# Nanobody swaps against a charged helical face of Igag_1409

The site on Igag_1409, a DNA-binding protein from Ignisphaera, poses a problem of mixed chemistry. Its helices display arginine, lysine, glutamate and aspartate beside a few aliphatic side chains. A binder has to cover the nonpolar surface without stripping water from charged groups and leaving them unpaired.

Target sequence: MEMDSYNDEEVAALLEKQYRELLMRRRELERRRLEKEAEEARRQEILRTILTPEARERLANIKLVRPEIAKAVEDRLIVLALQGRINRPITDEELKAILSEIYEKTRREFRISIREK

Starting nanobody sequence: QVQLVESGGGLVQAGGSLRLSCAASRYNVLLKPVAWFRRAPGKEREFVAAINGLGGITYYADSVKGRFTISRDHAKNTVSLQMNSLRPEDTAVYYCAINEDMILSRSEDDYDYWGQGTRVTVSA

In silico complex, binder last:
């Protein structure tokens, strides 16, 4: 950037304006990050309440290998919890049954997507 | 494929009330931040209200604060906008929109999926 045609006050004003715009952008990005993290924390709190320790451990292990399946299960459980449809923590056996249904459905959809490519 | 459908629009006299609803084609789509925007004839689309994915945190435009309430109905998987004390200036097409990145925002640029809108007309 060629700034030689500007006096010192004009250069300082331009730099201050750019600095303020950068600060506002950084603050907005940080706010968005904090809100996203807070929402995720609340999602995990719901899940902790509605899953037994064994079920939570199984879901955590699945998340490491197949995060897309883990997310589908989490979303389904959160919806049921918010609807008041979960009155006791979900056991590991119940979670396995849910995973089997989702795995079968995902396999079916995956085959269709590959064929269409 | 995400589809959003607004309903509840119509004609109402000034001072009256309407309740708009936003429904999604899939059960988990409304676990994300949802906002209402509106476009009056000849104007740019403007922010009205937003609610976070789990509910409990809301934003409102200054022009509607105290008169409009955004809420979630988890049993029906809908987001609603209760509009009270309606004025002719509230006449617009109202749109619901969803933020995939879990960001609660007043900016339309942050919203990824939009409904086709529902018309609200407030007569004097």
């Amino acid at each position: 950037m060629e700034m030689d045609s500007y006096n010192d006050e004009e250069v300082a004003a331009l730099l201050e304006k750019q600095y303020r715009e950068l600060l506002m952008r950084r603050r907005e990005l940080e706010r968005r990050r904090l809100e996203k993290e807070a929402e995720e924390a609340r999602r995990q709190e719901i899940l902790r309440t509605i899953l037994t320790p064994e079920a939570r451990e199984r879901l955590a292990n699945i998340k490491l290998v197949r995060p897309e399946i883990a997310k589908a299960v989490e979303d389904r459980l959160i919806v049921l919890a918010l609807q008041g449809r979960i009155n006791r923590p979900i056991t590991d056996e119940e979670l396995k049954a849910i995973l089997s249904e989702i795995y079968e459905k995902t396999r079916r959809e995956f085959r269709i997507s590959i064929r269409e490519k | 494929q995400v589809q959003l459908v607004e309903s509840g629009g119509g004609l109402v006299q000034a001072g009256g009330s309407l309740r708009l609803s936003c429904a999604a084609s899939r059960y988990n789509v409304l676990l994300k931040p949802v906002a209402w925007f509106r476009r009056a004839p000849g104007k740019e689309r403007e922010f009205v209200a937003a609610i976070n994915g789990l509910g409990g945190i809301t934003y409102y435009a200054d022009s509607v604060k105290g008169r409009f309430t955004i809420s979630r109905d988890h049993a029906k998987n809908t987001v609603s906008l209760q509009m009270n004390s309606l004025r002719p200036e509230d006449t617009a097409v109202y749109y619901c929109a969803i933020n995939e990145d879990m960001i609660l925002s007043r900016s339309e640029d942050d919203y990824d999926y939009w409904g086709q809108g529902t018309r609200v007309t407030v007569s004097a």

All structures and binding effects here are model predictions, not experimental findings. Each variant is compared with the template, the best design up to that point. Residues are numbered sequentially along each chain, not by an antibody scheme.

## 1. Leu54 to Met

Leu54 to Met, in CDR2, is predicted to be unfavorable for binding. The leucine rests against the target's Glu39, Arg42, Arg43 and Ile46, and its backbone hydrogen-bonds to Glu39. With methionine the binder cannot be placed reliably, so it is only an inference that a branched, less flexible side chain fits better. Leu54 stays.

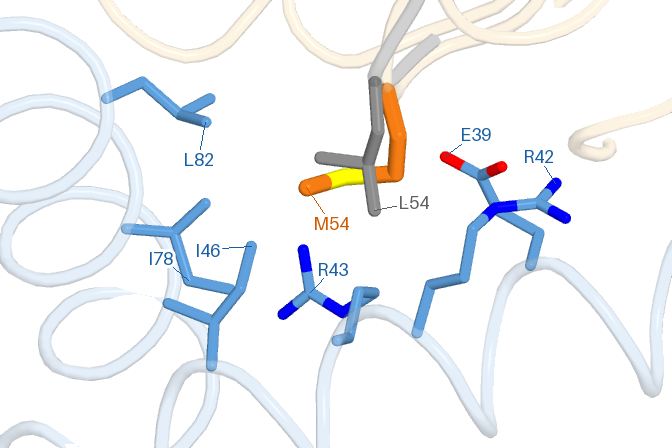
Leu54 to Met, with the old side chain in gray, the new one in orange, and target residues including Glu39, Arg42, Arg43 and Ile46 in blue. The close-ups each come from a single predicted structure, whose polar contacts are dashed; the text follows the consensus of the predictions, so the two can differ.

## 2. Ile103 to Pro

The variant with Ile103 to Pro, in CDR3, is classed as affinity-enhancing in the prediction. Isoleucine lies against the target's Arg32, while proline keeps that contact and adds Lys36. Its ring may steady the loop against the aliphatic stems of these basic residues. Pro103 enters the template.

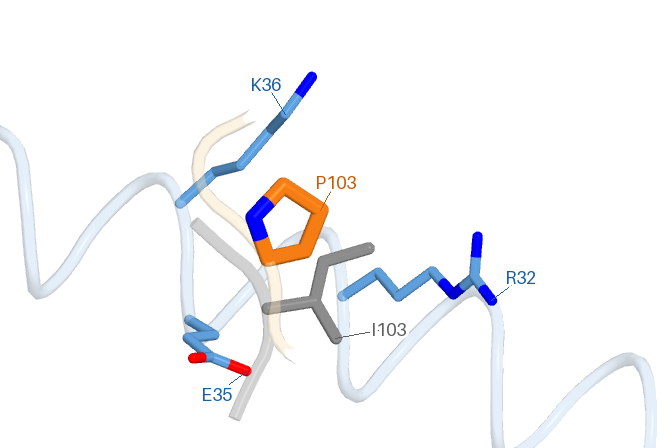
Ile103 to Pro beside the target's Arg32, Glu35 and Lys36.

## 3. Asn52 to Leu and Pro103 to Ser

Carrying Asn52 to Leu and Pro103 to Ser, the binder is greatly impaired in predicted binding. In the template, Asn52 of CDR2 hydrogen-bonds to the target's Glu39, and Pro103 meets its Arg32 and Lys36. The variant gives up both an amide and a rigid ring, and has no dependable bound structure. Either swap could be responsible, and neither is kept.

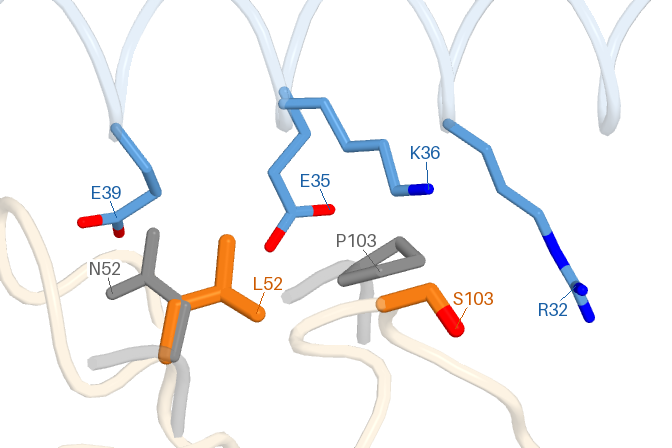
Asn52 to Leu and Pro103 to Ser laid onto the template's pose, with the target's Arg32, Glu35, Lys36 and Glu39.

## 4. Arg106 to Tyr

Arg106 to Tyr, in CDR3, is computed to be about neutral for binding. Neither side chain holds a lasting contact with the target. Elsewhere, the binder's Tyr59 loses its hydrogen bond and packing with the target's Arg31, at no evident net cost. The template is unchanged.

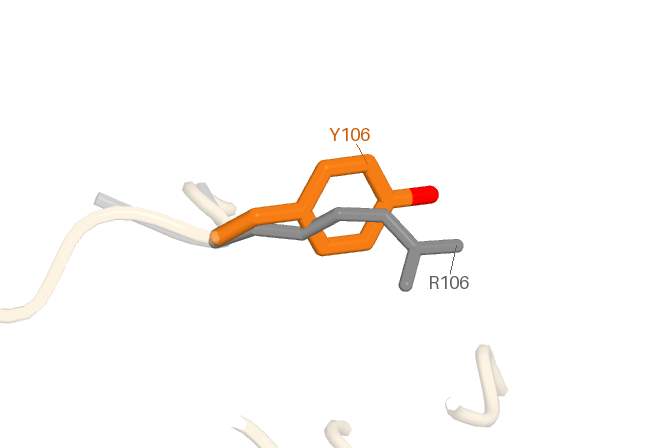
Arg106 to Tyr, with no target residue near enough to be drawn.

## 5. Tyr27 to Asp

For Tyr27 to Asp, in CDR1, the predicted classification is affinity-reducing. Tyrosine covers the target's Arg76 and Val79, whereas aspartate finds no steady partner, even in the arginine. The binder's Tyr59 also slips off the target's Arg31. A short carboxylate probably cannot replace the ring's broad packing surface, and Tyr27 stays.

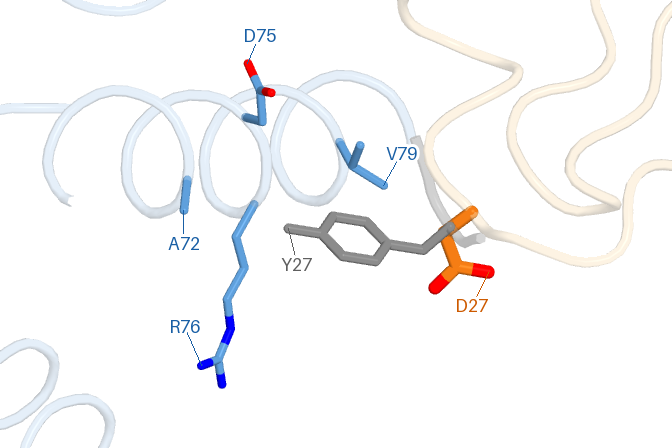
Tyr27 to Asp near the target's Ala72, Asp75, Arg76 and Val79.

## 6. Asn28 to Thr and Lys32 to Tyr

With Asn28 to Thr and Lys32 to Tyr, both in CDR1, the binder improves on the template in modelled binding. Position 28 trades a hydrogen bond to the target's Asp75 for packing against it. Lys32 sits near the like charge of the target's Lys71, while Tyr32 lies against Lys71 and Asp75 and hydrogen-bonds to the latter.

Replacing a repulsion with a neutral ring and a hydroxyl is a plausible source of the gain, although the two swaps cannot be separated here. Both enter the template.

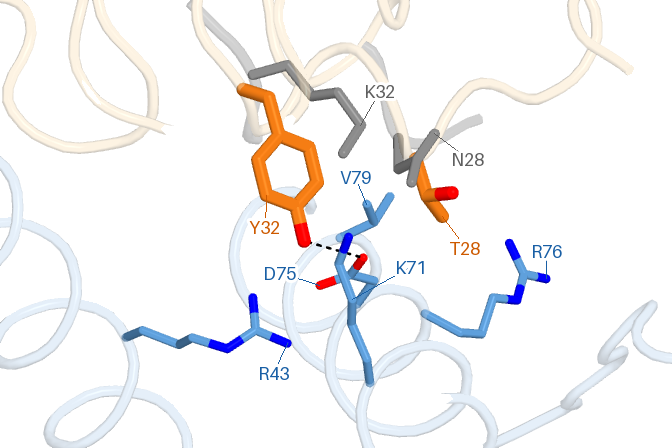
Asn28 to Thr and Lys32 to Tyr, with target residues including Lys71, Asp75 and Val79.

## 7. Asn52 to Leu

Asn52 to Leu alone is predicted to be strongly unfavorable for binding. In this template the asparagine hydrogen-bonds to the target's Glu35. Leucine is similar in size but offers a carboxylate no polar partner, which may be why no trustworthy complex emerges. Asn52 stays.

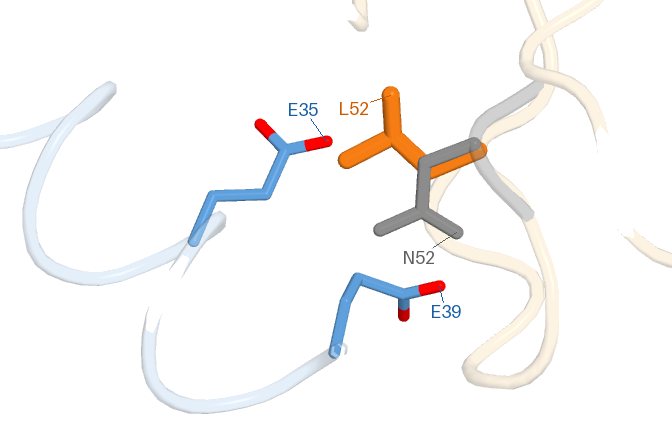
Asn52 to Leu superposed on the template's pose, beside the target's Glu35 and Glu39.

## 8. Thr28 to Asn and Pro103 to Leu

The variant with Thr28 to Asn and Pro103 to Leu is computed to be strongly affinity-reducing. Asn28 lacks threonine's contact with the target's Asp75, and Leu103 keeps proline's contact with Arg32 but not Glu35. The binder's Leu104 exchanges its backbone hydrogen bond to Glu35 for simple packing, which suggests a shifted CDR3.

A new hydrogen bond from the binder's Tyr32 to the target's Lys71 does not compensate. The loss belongs to the pair, and neither swap is kept.

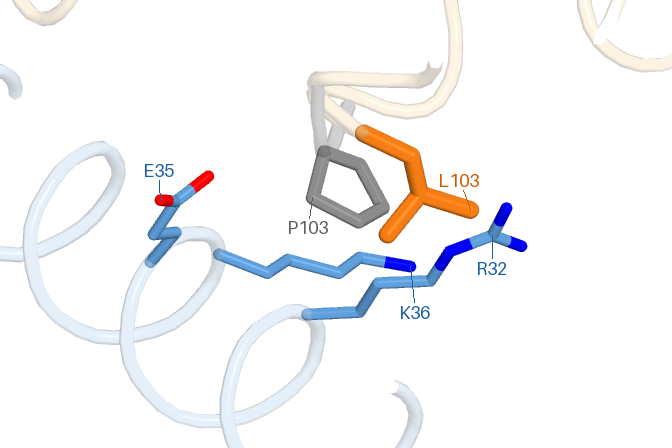
Pro103 to Leu beside the target's Arg32, Glu35 and Lys36.

## 9. Asn52 to Val

Carrying Asn52 to Val, the binder is expected to bind far less well than the template. Valine cannot make asparagine's side-chain hydrogen bond to the target's Glu35, and the variant's placement is uncertain. Since a smaller aliphatic residue fares poorly too, polarity may matter here more than bulk. The template stands.

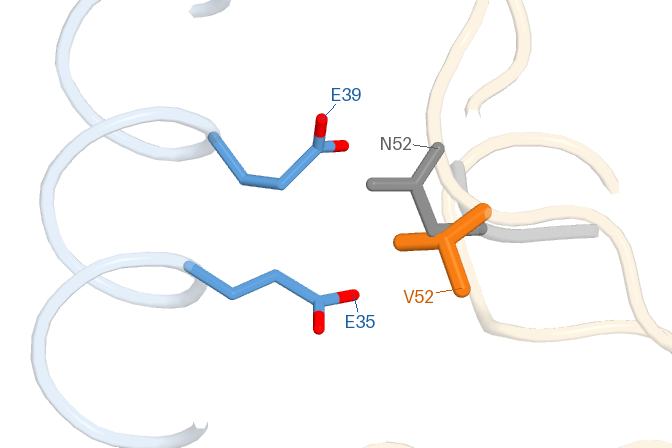
Asn52 to Val laid onto the template's pose, with the target's Glu35 and Glu39.

## 10. Gly53 to Leu and Leu104 to Pro

Gly53 to Leu in CDR2, together with Leu104 to Pro in CDR3, is strongly unfavorable for predicted binding. Position 53 only grazes the target's Glu39 either way. The Leu104 backbone hydrogen-bonds to the target's Arg31 and Glu35, and proline, which has no amide hydrogen, keeps only the Arg31 bond.

The binder's Leu31 also leaves the target's Ile78, and Tyr32 loses its packing with Lys71 and its bond to Asp75. New contacts from the binder's Tyr59, Asp101 and Met102 to the target's Glu35, Lys36 and Arg32, respectively, do not offset this. Either the lost donor or the loss of glycine's flexibility could drive the rearrangement. Both swaps are dropped.

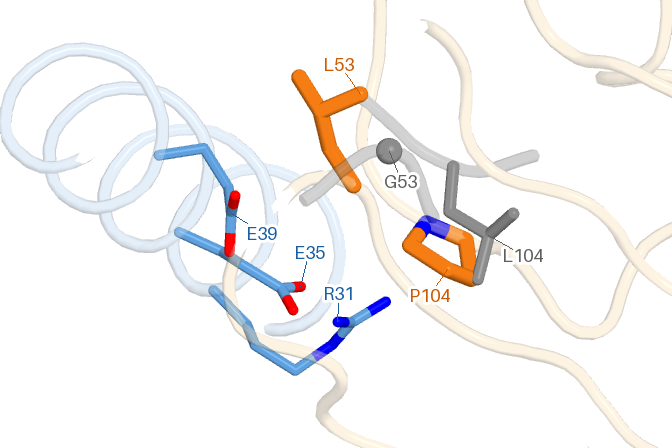
Gly53 to Leu and Leu104 to Pro, with the target's Arg31, Glu35 and Glu39.

## 11. Leu31 to Phe

For Leu31 to Phe, in CDR1, the computed classification is strongly affinity-reducing. Leucine nestles against the target's Asp75, Ile78 and Val79, while phenylalanine yields no reliable bound arrangement. Both are hydrophobic, so the larger, flat ring is probably a poor match in shape. Leu31 stays.

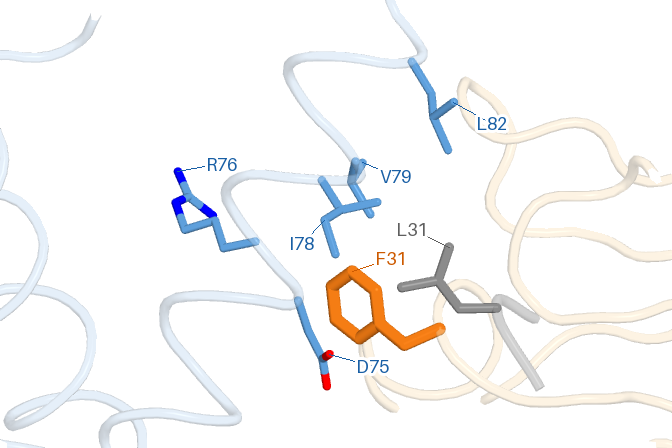
Leu31 to Phe among target residues including Asp75, Ile78, Val79 and Leu82.

## 12. Leu54 to Gly and Asp110 to Glu

With Leu54 to Gly and Asp110 to Glu, the binder is severely impaired in modelled binding. In the template, Leu54 lies along the target's Arg42 and Arg43 with a backbone bond to Glu39, while Asp110 of CDR3 just brushes Arg32. The variant cannot be positioned with confidence. Deleting the leucine side chain looks like the larger disturbance, but the longer acid may contribute. Neither swap is kept.

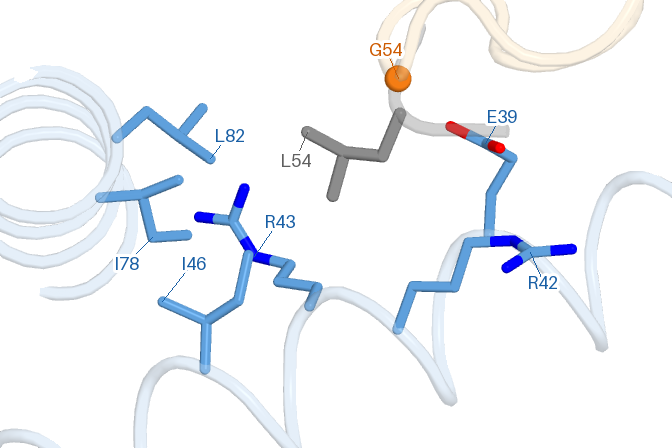
Leu54 to Gly superposed on the template's pose, with target residues including Glu39, Arg42, Arg43 and Ile46.

## 13. Met102 to His

Met102 to His, in CDR3, is predicted to be roughly neutral for binding. Methionine has no persistent target contact, and histidine only skims the target's Glu35. This side chain seems to contribute little to the interface, and the template keeps Met102.

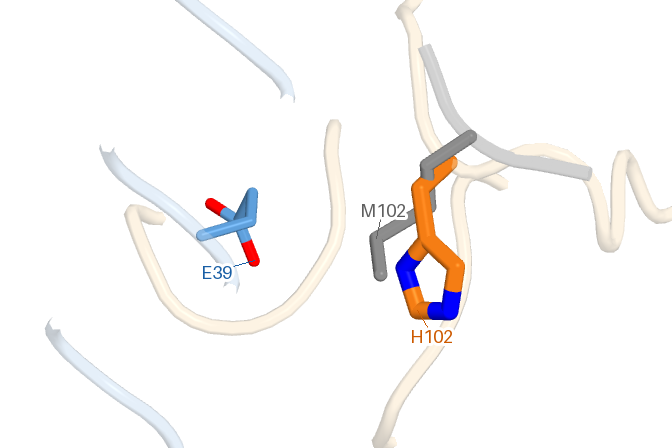
Met102 to His with the target's Glu39.

## 14. Arg106 to Tyr

On the current template, Arg106 to Tyr is classed as affinity-enhancing in the prediction. Arginine has no steady partner, but tyrosine now rests against the target's Glu28. The target's Lys71 gains a hydrogen bond from the binder's Tyr32 and a salt bridge with its Glu100, although Glu100 also comes near the like charge of the target's Asp75.

The same swap is about neutral in variant 4, before Thr28 and Tyr32 are present. Those CDR1 changes may seat the binder so that Tyr106 can reach the target. Tyr106 enters the template.

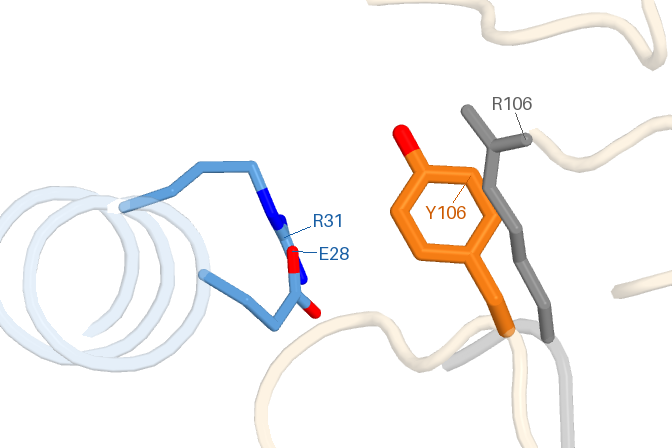
Arg106 to Tyr beside the target's Glu28 and Arg31.

## 15. Asp101 to Lys

Carrying Asp101 to Lys, in CDR3, the binder falls far below the template in predicted binding. Aspartate makes only glancing contact with the target's Lys71, yet reversing its charge leaves no dependable complex. Repulsion from Lys71 is a reasonable inference, as is a disturbed loop. Asp101 stays.

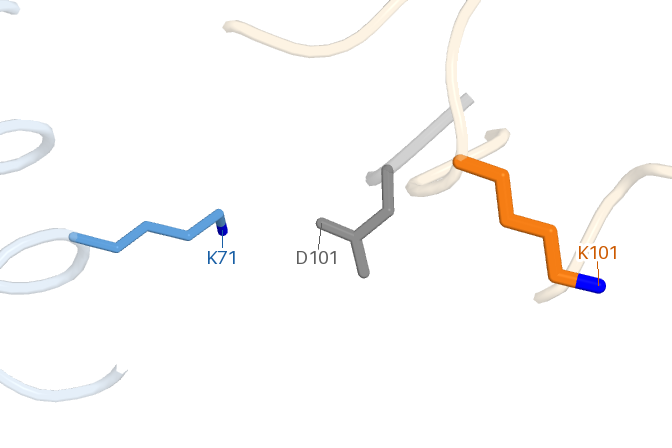
Asp101 to Lys laid onto the template's pose, near the target's Lys71.

## 16. Asn52 to Leu

Asn52 to Leu is computed to be strongly unfavorable on this template too. Here both residues simply lie against the target's Glu35, so a lost hydrogen bond cannot be the whole explanation at this position. The binder's Tyr59 gains a bond to Glu35, but Thr28 loses its packing with the target's Asp75, and Tyr32 with Lys71 and Asp75. Asparagine may help set the seating of the whole binder, and it stays.

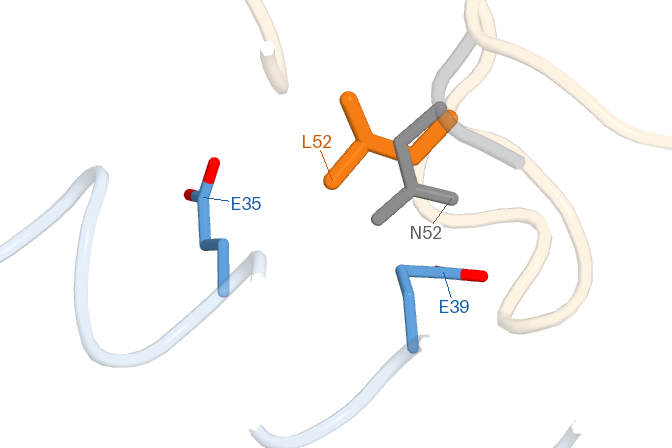
Asn52 to Leu beside the target's Glu35 and Glu39.

## 17. Asn52 to Arg and Pro103 to Val

For Asn52 to Arg with Pro103 to Val, the predicted classification is strongly affinity-reducing. Arg52 keeps the contact with the target's Glu35 and forms a salt bridge with Glu39, but approaches the positive Arg42. Val103 adds the target's Glu35 and Lys36 to proline's Arg32 contact, and the binder's Met102 reaches Glu39.

Meanwhile, the binder's Gly55 loses its backbone bond to Glu39, and Glu100 leaves both its Lys71 salt bridge and its unfavorable approach to Asp75. The added contacts apparently cannot outweigh the lost bonds and new repulsion, though neither swap is isolated. Both are dropped.

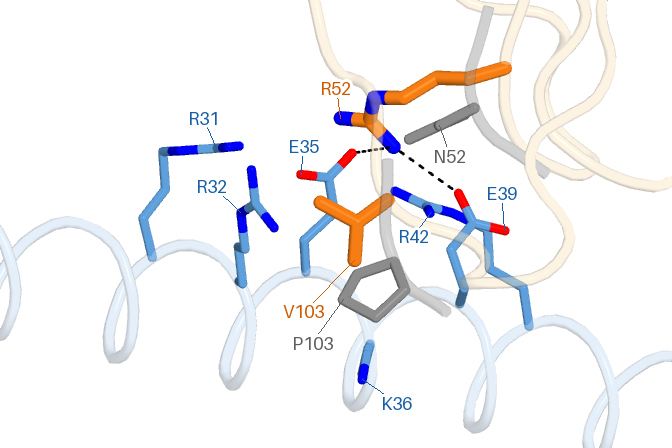
Asn52 to Arg and Pro103 to Val, with target residues including Arg32, Glu35, Lys36, Glu39 and Arg42.

## The resulting design

Variant 14 is the best design overall. It carries Asn28 to Thr, Lys32 to Tyr, Ile103 to Pro and Arg106 to Tyr. Its predicted binding is far better than that of the starting nanobody, and its interface is modelled with confidence.

Final sequence: QVQLVESGGGLVQAGGSLRLSCAASRYTVLLYPVAWFRRAPGKEREFVAAINGLGGITYYADSVKGRFTISRDHAKNTVSLQMNSLRPEDTAVYYCAINEDMPLSYSEDDYDYWGQGTRVTVSA

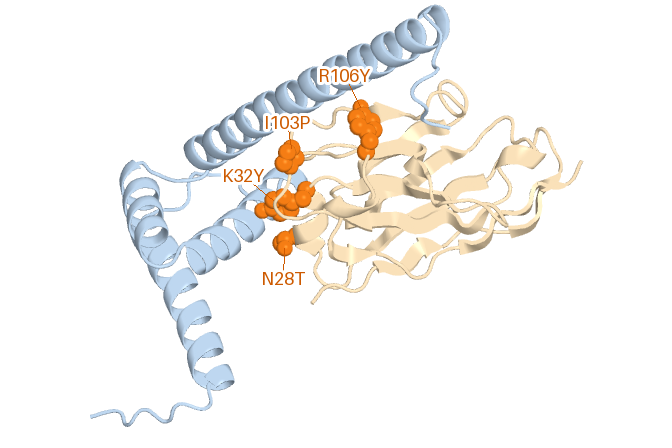
The whole final complex, with the target in pale blue, the binder in pale orange and the side chains that differ from the start as orange spheres.

## What this target wants from a binder

Along the target's stretch from Lys71 to Gln83, the predictions favor uncharged CDR1 side chains that fit closely. The binder's Tyr27 covers Val79, Leu31 meets Ile78 and Val79, and Thr28 and Tyr32, favored as a pair, engage Asp75, with the tyrosine also bonding to Lys71. The binder's Glu100 pairs with Lys71, and its framework His74 and Asn77 bond to Gln83, though no swap tests those three positions.

Along the target's stretch from Glu28 to Ile46, they favor a small polar asparagine at binder position 52, a leucine at 54 against Arg42, Arg43 and Ile46, and a proline at 103 against Arg32. Tyrosine at 106 helps once the CDR1 pair is present. The backbones of the binder's Leu54 and Gly55 bond to Glu39, that of Leu104 bonds to Arg31 and Glu35, and Asp110 pairs with Arg32.

The predictions disfavor leucine or valine at binder position 52, phenylalanine at 31, methionine at 54, aspartate at 27 and lysine at 101. Paired swaps also suggest caution in replacing Pro103 or removing the backbone donor at 104. Overall, they favor rings and branched side chains laid against the target's aliphatic groups and the stems of its charged residues, with backbone hydrogen bonds preserved and positive charge kept away from the target's Lys71.